# Reading a nanobody interface with a DUF5133 protein

The starting design is a 116-residue nanobody set against helices and neighbouring loops of a DUF5133 domain-containing protein from Streptomyces. None of these binders has been made or tested, so every structure and binding effect is a computed prediction.

Target sequence: MLLPDRHLVADLLARYRAWERLVLADPLDETTRGRFEDVAYTLCVLMGQRTAREAIWHAETYLRRTRPVPIFPDGTEPVGPGVHEISAE

Starting design: QLQLVESGGGLVQAGGSLRLSCTASGSIGAAGWFRQGPGKEREFVAVIMRRDDTAYYVDSVKGRFTISRDNAKNTLYLQMNSLKSEDTAVYYCAAKGGPRYNKLYWGKGTRVTVSS

Computed backbone of the complex, before any changes:
């Protein structure tokens, strides 16, 4: 699978990190957790990864490199603070 | 298991339009479209968030393609305008499921052929 454009990955990862901070600041707010999960799910689709954890890891790895290598789908779901990850397996 | 079924593919002349649909057997979270051209790797096309309809597109389709969704029908759409020969591909729907599904699910694809 070809990697997405770097600017898309960077924008979505930045959005993920912003919502992550908001969840940490107010862990009981279900609206904030829902927005965080939506961004995590969207990053899974963008990166072609099964789990948020794997999508985040691949996104960060991709952005650190000067030239990306192809990402092969598969991975481990990242765990956010105080939110249920999208796991039913 | 969540099932995704694409439809709306076909043969169209360059400059023409097609609308793809992807119907899910249940509730879906974030969802998107990918494509695989002849002899090419599968590539990201577009993705849409569930909650605020924010959408992201590969640069080569920006301004020509529009992703949208109808959550009441569990359906994802891709409106493709100003089609070019390089848009020829099998188009795949992909989605994260709703509650109880923690996988990325793929449809079987629908073929789009753009003739000059």
């Amino acid at each position: 699978m070809l990697l997405p454009d770097r600017h898309l990955v960077a924008d979505l990862l930045a959005r993920y990190r912003a919502w992550e901070r908001l969840v940490l600041a107010d862990p009981l707010d279900e609206t904030t957790r829902g927005r965080f999960e939506d961004v995590a799910y969207t990053l899974c689709v963008l990166m072609g990864q099964r789990t948020a954890r794997e999508a985040i890891w691949h996104a960060e790895t991709y952005l650190r490199r000067t030239r990306p290598v192809p990402i092969f789908p598969d991975g481990t779901e990242p765990v956010g603070p105080g939110v249920h990850e999208i796991s039913a397996e | 298991q969540l099932q995704l079924v694409e439809s709306g593919g076909g043969l169209v002349q360059a400059g023409g339009s097609l609308r793809l649909s992807c119907t899910a057997s249940g509730s879906i979270g974030a969802a998107g479209w990918f494509r695989q051209g002849p002899g090419k790797e599968r590539e990201f096309v577009a993705v849409i968030m569930r909650r605020d309809d924010t959408a992201y597109y590969v640069d080569s389709v920006k301004g020509r393609f529009t992703i949208s969704r109808d959550n009441a029908k569990n359906t994802l759409y891709l409106q493709m305008n100003s089609l070019k020969s390089e848009d020829t591909a099998v188009y795949y729907c992909a989605a994260k499921g709703g509650p109880r599904y923690n996988k990325l699910y793929w449809g079987k694809g629908t073929r789009v052929t753009v003739s000059s």

Numbering runs sequentially along each chain, without an antibody scheme. At the centre, binder A30, F34, F44, V47 and L104 cover a largely hydrophobic patch around target Y41, T42, V45 and L46. To one side, binder residues 49 to 52 meet target R35 and D38, while binder Y56 reaches target D11, L12 and R15. Binder residues 41 to 43 lie along the target's N-terminus.

Each variant is made from the best binder so far, called the template, and compared with it.

## The central patch and its borders

Binder L104 rests against target V45, G48 and Q49, while binder T54 grazes target R15 and binder N102 grazes target R50 and T51. Do T54W, N102H and L104E together strengthen the binder's hold? No, predicted binding is far weaker, and the template stays. The variant has no reliable pose. A charge beside hydrophobic target V45 is a plausible cost, but the mutations cannot be judged separately.

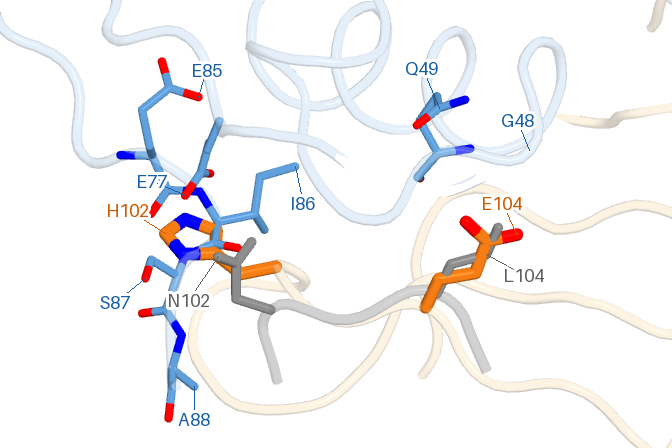
L104E and N102H, overlaid on the template's pose near target G48, Q49, E77 and E85 to A88, with old side chains gray, new ones orange and target residues blue. The close-ups each come from a single predicted structure, whose polar contacts are dashed; the text counts only contacts that most of the models share.

Binder A30 touches target Y41 and T42, binder R51 lies along target G34, R35 and D38, and binder Y56 hydrogen-bonds to target D11 and R15. What comes of combining A30W, R51K and Y56N? Severely impaired binding is predicted, and the variant is dropped. Its placement is too uncertain to read contacts from. Tryptophan may crowd the helix, or asparagine may fall short of the tyrosine's partners.

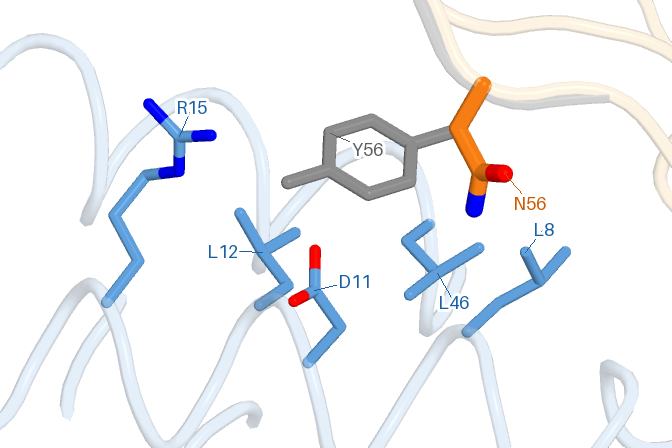
Y56N, overlaid on the template's pose near target L8, D11, L12, R15 and L46.

Binder A30 sits against target Y41 and T42, and binder V47 against target T42 and V45. Binder R100 has no lasting contact. Would A30E, V47Y and R100I impair recognition? Yes, predicted recognition falls sharply, so the template is kept. No dependable pose emerges, though a charge or a large ring may fit poorly where small nonpolar side chains met the helix.

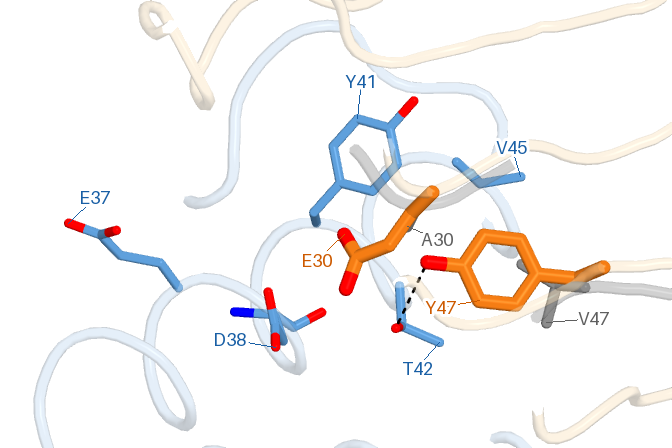
A30E and V47Y beside target E37, D38, Y41, T42 and V45.

The next variant combines V47L, Y56F and G97D. The valine contacts target T42 and V45, the tyrosine bonds to target D11 and R15, and the glycine skims target Y41. Does the set help or hurt? It hurts predicted binding badly and is discarded. Without a trustworthy pose, the lost hydroxyl, the longer leucine and the added charge all remain possible causes.

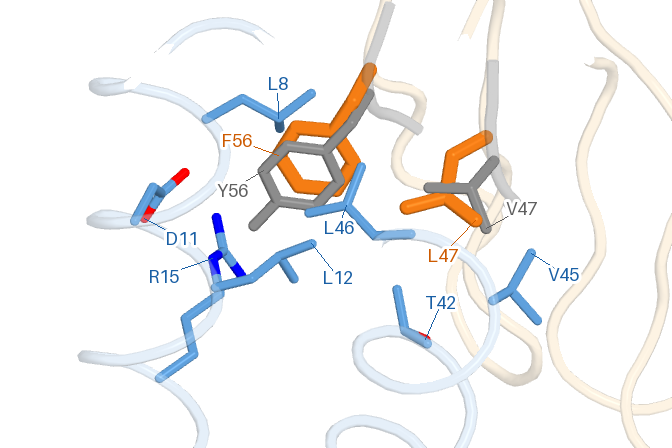
Y56F and V47L among target L8, D11, L12, R15, T42, V45 and L46.

## The edge at target R35 and D38

Binder R51 hydrogen-bonds to the backbone of target G34 and lies against target R35 and D38. Does R51I tighten the hold? Yes, it strengthens predicted binding, and this variant becomes the template. Isoleucine gives up target G34 but still touches the other two residues, and its backbone keeps a hydrogen bond to target D38. The gain may come from preserving that fit while removing a positive charge next to target R35.

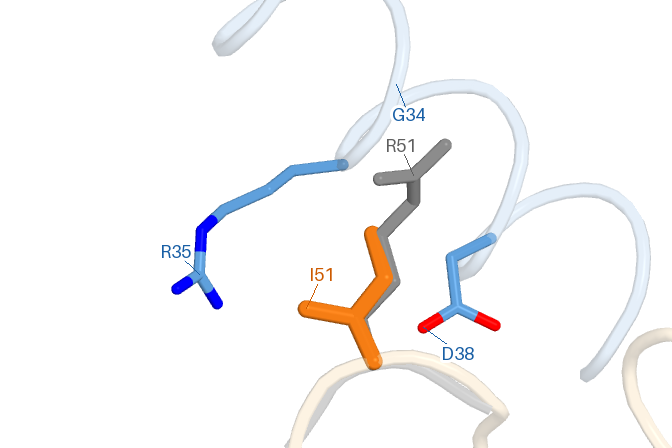
R51I beside target G34, R35 and D38.

## The loop facing target Y41 and R50

Binder Y101 makes no consistent contact with the target. What is the effect of Y101S? Predicted binding is essentially unchanged, and the template keeps its tyrosine. Serine just brushes target Y41, while binder E41 loses its packing against target M1. In this template, the ring appears to contribute little.

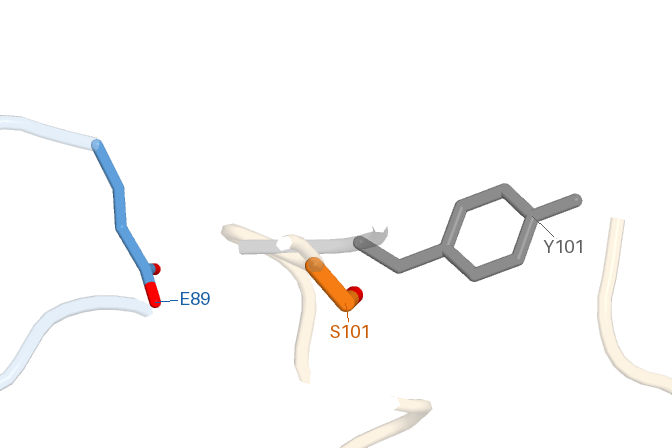
Y101S with target E89.

Binder G97 also lacks a regular partner in the template. Would G97P impair recognition? No, recognition is expected to hold about steady, and the mutation is not adopted. Proline finds no partner either, although binder P99 now leans on target Y41. The loop seems to tolerate a stiffer backbone here without profiting from it.

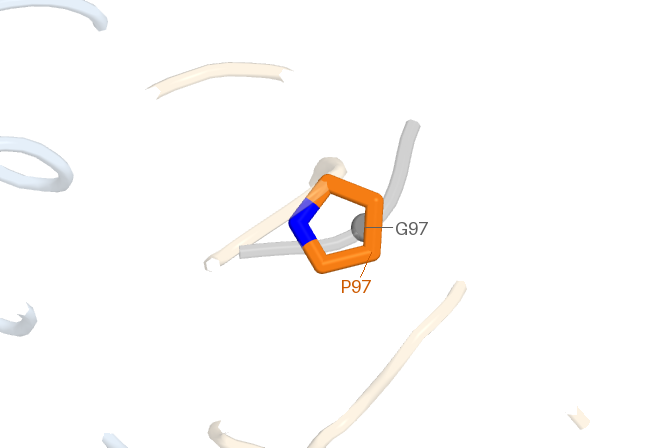
G97P, with no target residue close enough to draw.

Binder K96 touches target Y41 and C44 and hydrogen-bonds to the backbone of target R50. Binder K103 grazes that same arginine, and binder Y101 has no firm contact. Do K96V, Y101S and K103Y help or hurt? They help predicted binding, and all three join R51I in the template.

Valine keeps the contact with target Y41, the new tyrosine lies against target R50 and T51, and serine remains free. Binder N102 now also meets target Y41, and binder L104 forms a backbone-to-backbone hydrogen bond with target R50. Removing two lysines near an arginine may let the loop settle closer, but this comparison credits only the set.

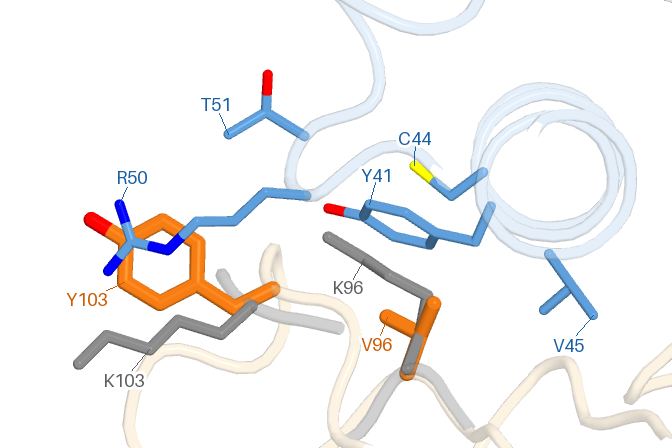
K96V and K103Y beside target Y41, C44, V45, R50 and T51.

Binder V96 now touches only target Y41. Does V96F strengthen the hold? No, modelled binding becomes far weaker, and valine stays. The ring reaches target Y41, C44, V45 and R50, but its neighbours lose out: binder N102 leaves target Y41, binder Y103 leaves target T51, and binder L104 leaves target V45. The bulkier side chain probably gains its contacts by displacing the rest of the loop.

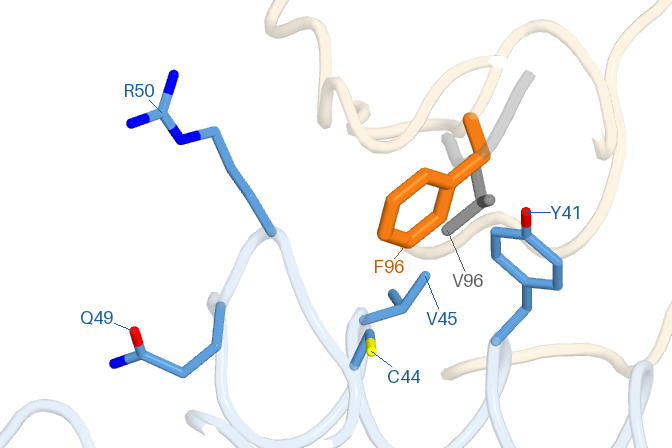
V96F among target Y41, C44, V45, Q49 and R50.

Binder Y103 lies against target R50 and T51. How does binding respond to Y103F? It is predicted to stay about the same, so tyrosine is retained. Phenylalanine touches the same residues, which suggests that the ring makes the contact and the hydroxyl is dispensable.

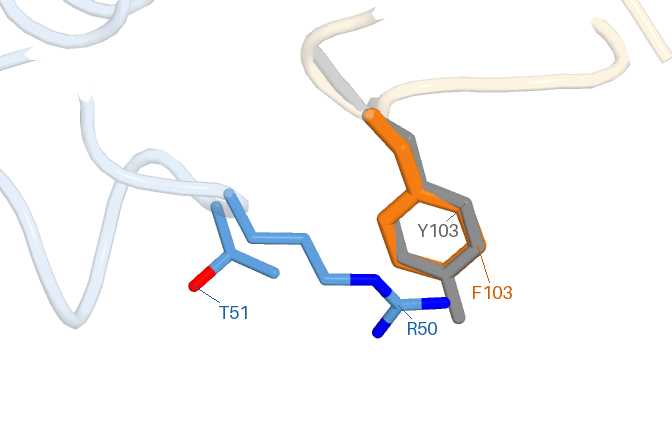
Y103F beside target R50 and T51.

## Around target V45 and Y41

Binder A31 makes only glancing contact with target V45. Would A31I impair recognition? Yes, the predicted loss is large, and alanine stays. Isoleucine gains no firmer contact, while binder A30 loses target T42, binder N102 loses target Y41, and binder Y103 loses target R50. Its branched bulk likely disturbs the way neighbouring binder loops sit together.

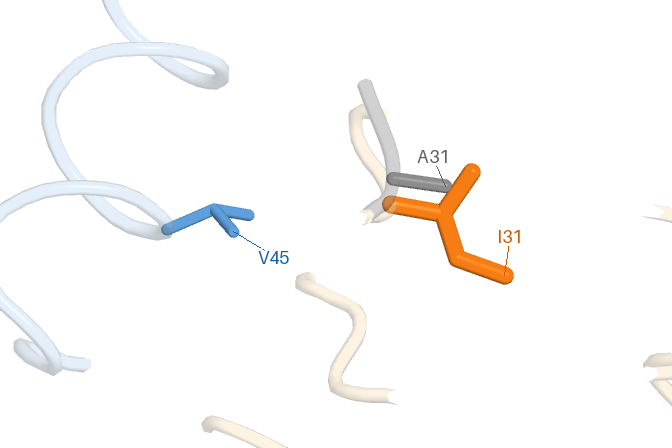
A31I beside target V45.

Binder G32 likewise just skims target V45. Does G32D help or hurt? It hurts computed binding greatly and is not kept. The variant cannot be placed with confidence. Aspartate may force a charge into a tight hydrophobic space, or the binder's backbone may need glycine here.

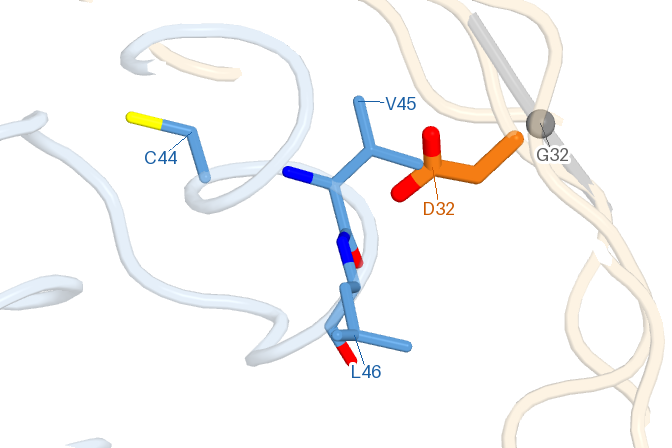
G32D, overlaid on the template's pose near target C44, V45 and L46.

In the template, binder Y56 touches target L8 and L12 and bonds to target R15, and binder Y103 meets target R50 and T51. Binder L104 spans target V45 and G48 to R50. Do Y56W, Y103W and L104Y strengthen the hold? No, predicted binding is much weaker, and the template stands.

Binder W56 bonds to target D11 and touches target L12, R15 and T42, but binder W103 has no lasting contact. Binder Y104 stays near target V45 and loses the backbone pairing with target R50. The larger rings may unseat the loop, though no single mutation can be blamed.

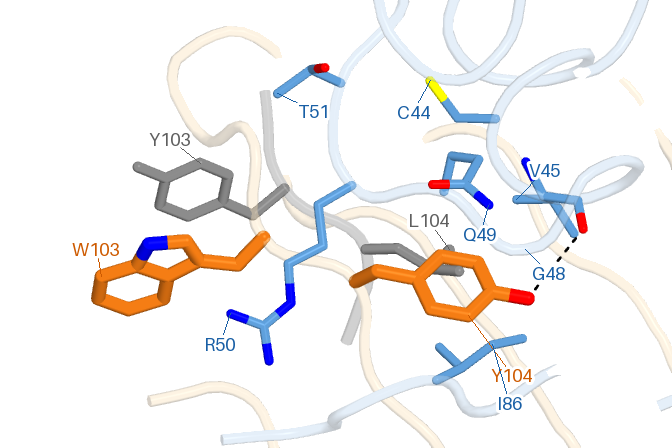
L104Y and Y103W near target C44, V45, G48 to T51 and I86.

Binder T54 and A94 lightly brush target R15 and V45 respectively, while binder L104 covers target V45 and pairs with the backbone of target R50. What follows from T54W, A94Y and L104V? Greatly impaired binding is predicted, and the set is dropped.

Tryptophan reaches target L12 and R15, tyrosine bonds to target T42, and valine's backbone pairs with target H84 instead of R50. The binder also shifts, pulling its A30 off target Y41 and T42 and its V47 off target V45. The new contacts apparently fail to make up for the disturbed centre.

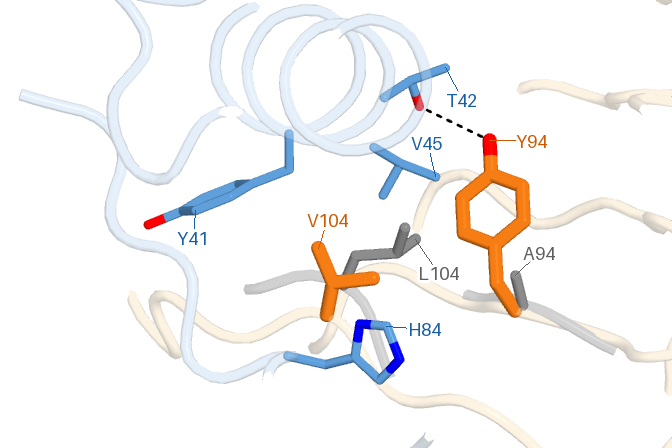
L104V and A94Y near target Y41, T42, V45 and H84, with the template overlaid on the variant's pose.

Binder S101 has no persistent partner on the target. Would restoring tyrosine with S101Y impair recognition? Yes, predicted recognition is poorer, so serine stays. Tyrosine gains a contact with target Y41, which does not explain the loss. Since the opposite swap is neutral in the earlier template, the preference may depend on having binder V96 and Y103 in the loop.

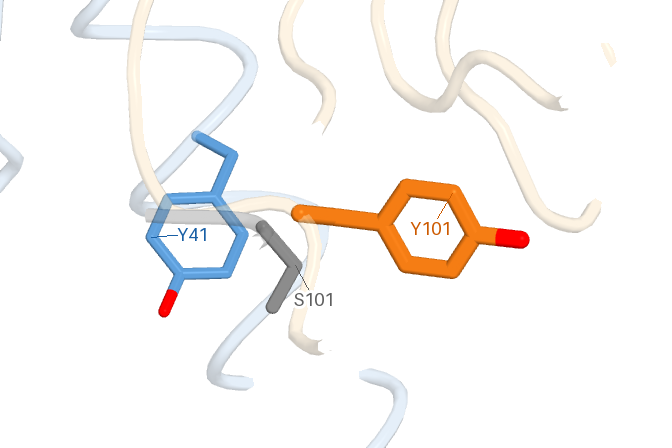
S101Y beside target Y41.

## Between target R15 and D38

Binder D52 forms a salt bridge with target R35. Does D52W help or hurt? Neither, as predicted binding hardly moves, and aspartate is kept. Tryptophan spreads over target R15, W19, R35 and D38, with hydrogen bonds to the last two. This broader contact may roughly repay the lost salt bridge.

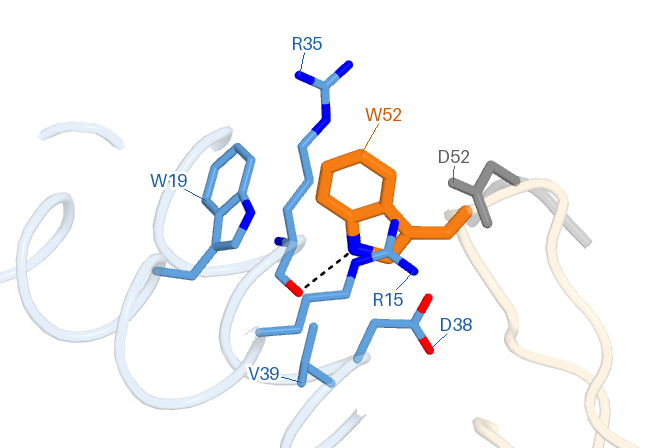
D52W among target R15, W19, R35, D38 and V39.

Binder M49 rests against target D38, V39 and T42. Does M49A strengthen the hold? No, predicted binding stays roughly level, and the template is unchanged. Alanine scarcely reaches target D38 and T42, but binder Y56 now touches target T42 and binder I51 touches target G34. These adjustments may offset the missing methionine.

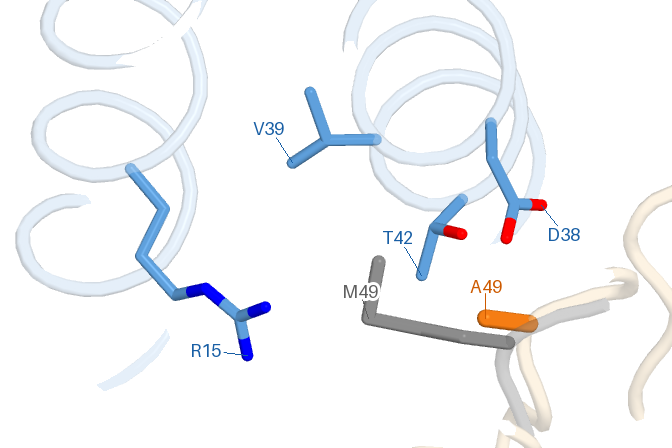
M49A beside target R15, D38, V39 and T42.

## The whole interface

The best design carries R51I, K96V, Y101S and K103Y. It is predicted to bind far better than the starting design, and its interface is modelled with confidence.

Final design: QLQLVESGGGLVQAGGSLRLSCTASGSIGAAGWFRQGPGKEREFVAVIMRIDDTAYYVDSVKGRFTISRDNAKNTLYLQMNSLKSEDTAVYYCAAVGGPRSNYLYWGKGTRVTVSS

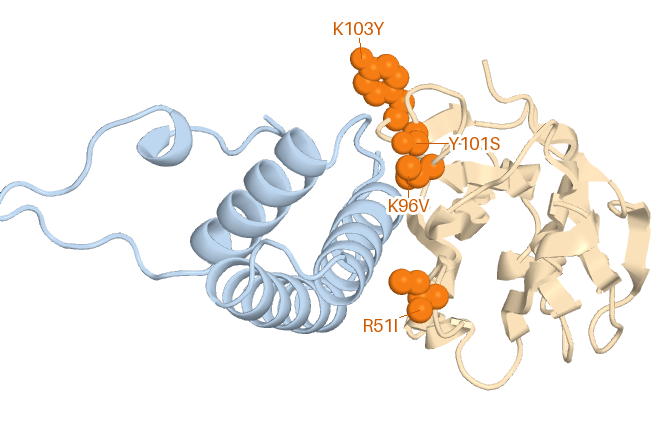
The final complex, with the target pale blue, the binder pale orange and the side chains changed from the start as orange spheres.

The predictions favor a close, largely nonpolar fit over target Y41, T42, V45 and L46, supplied by binder A30, F34, F44, V47 and L104, with small residues at binder positions 31 and 32. They also favor keeping binder Y56 against target L12 and R15, and the backbone of binder L104 paired with target R50. The evidence for binder positions 30, 47, 56 and 104 comes only from combined mutations, and positions 34 and 44 are never varied.

In the binder loop facing target Y41 and R50, the favored combination is a compact valine at 96, serine at 101, and tyrosine or phenylalanine at 103. Beside target R35, isoleucine is preferred to arginine at binder position 51, while positions 49 and 52 each tolerate a very different side chain.

The predictions argue against extra bulk at binder positions 31 and 96, and against acidic residues near target V45. Above all, they disfavor larger side chains that gain contacts of their own while pulling their neighbours off the target.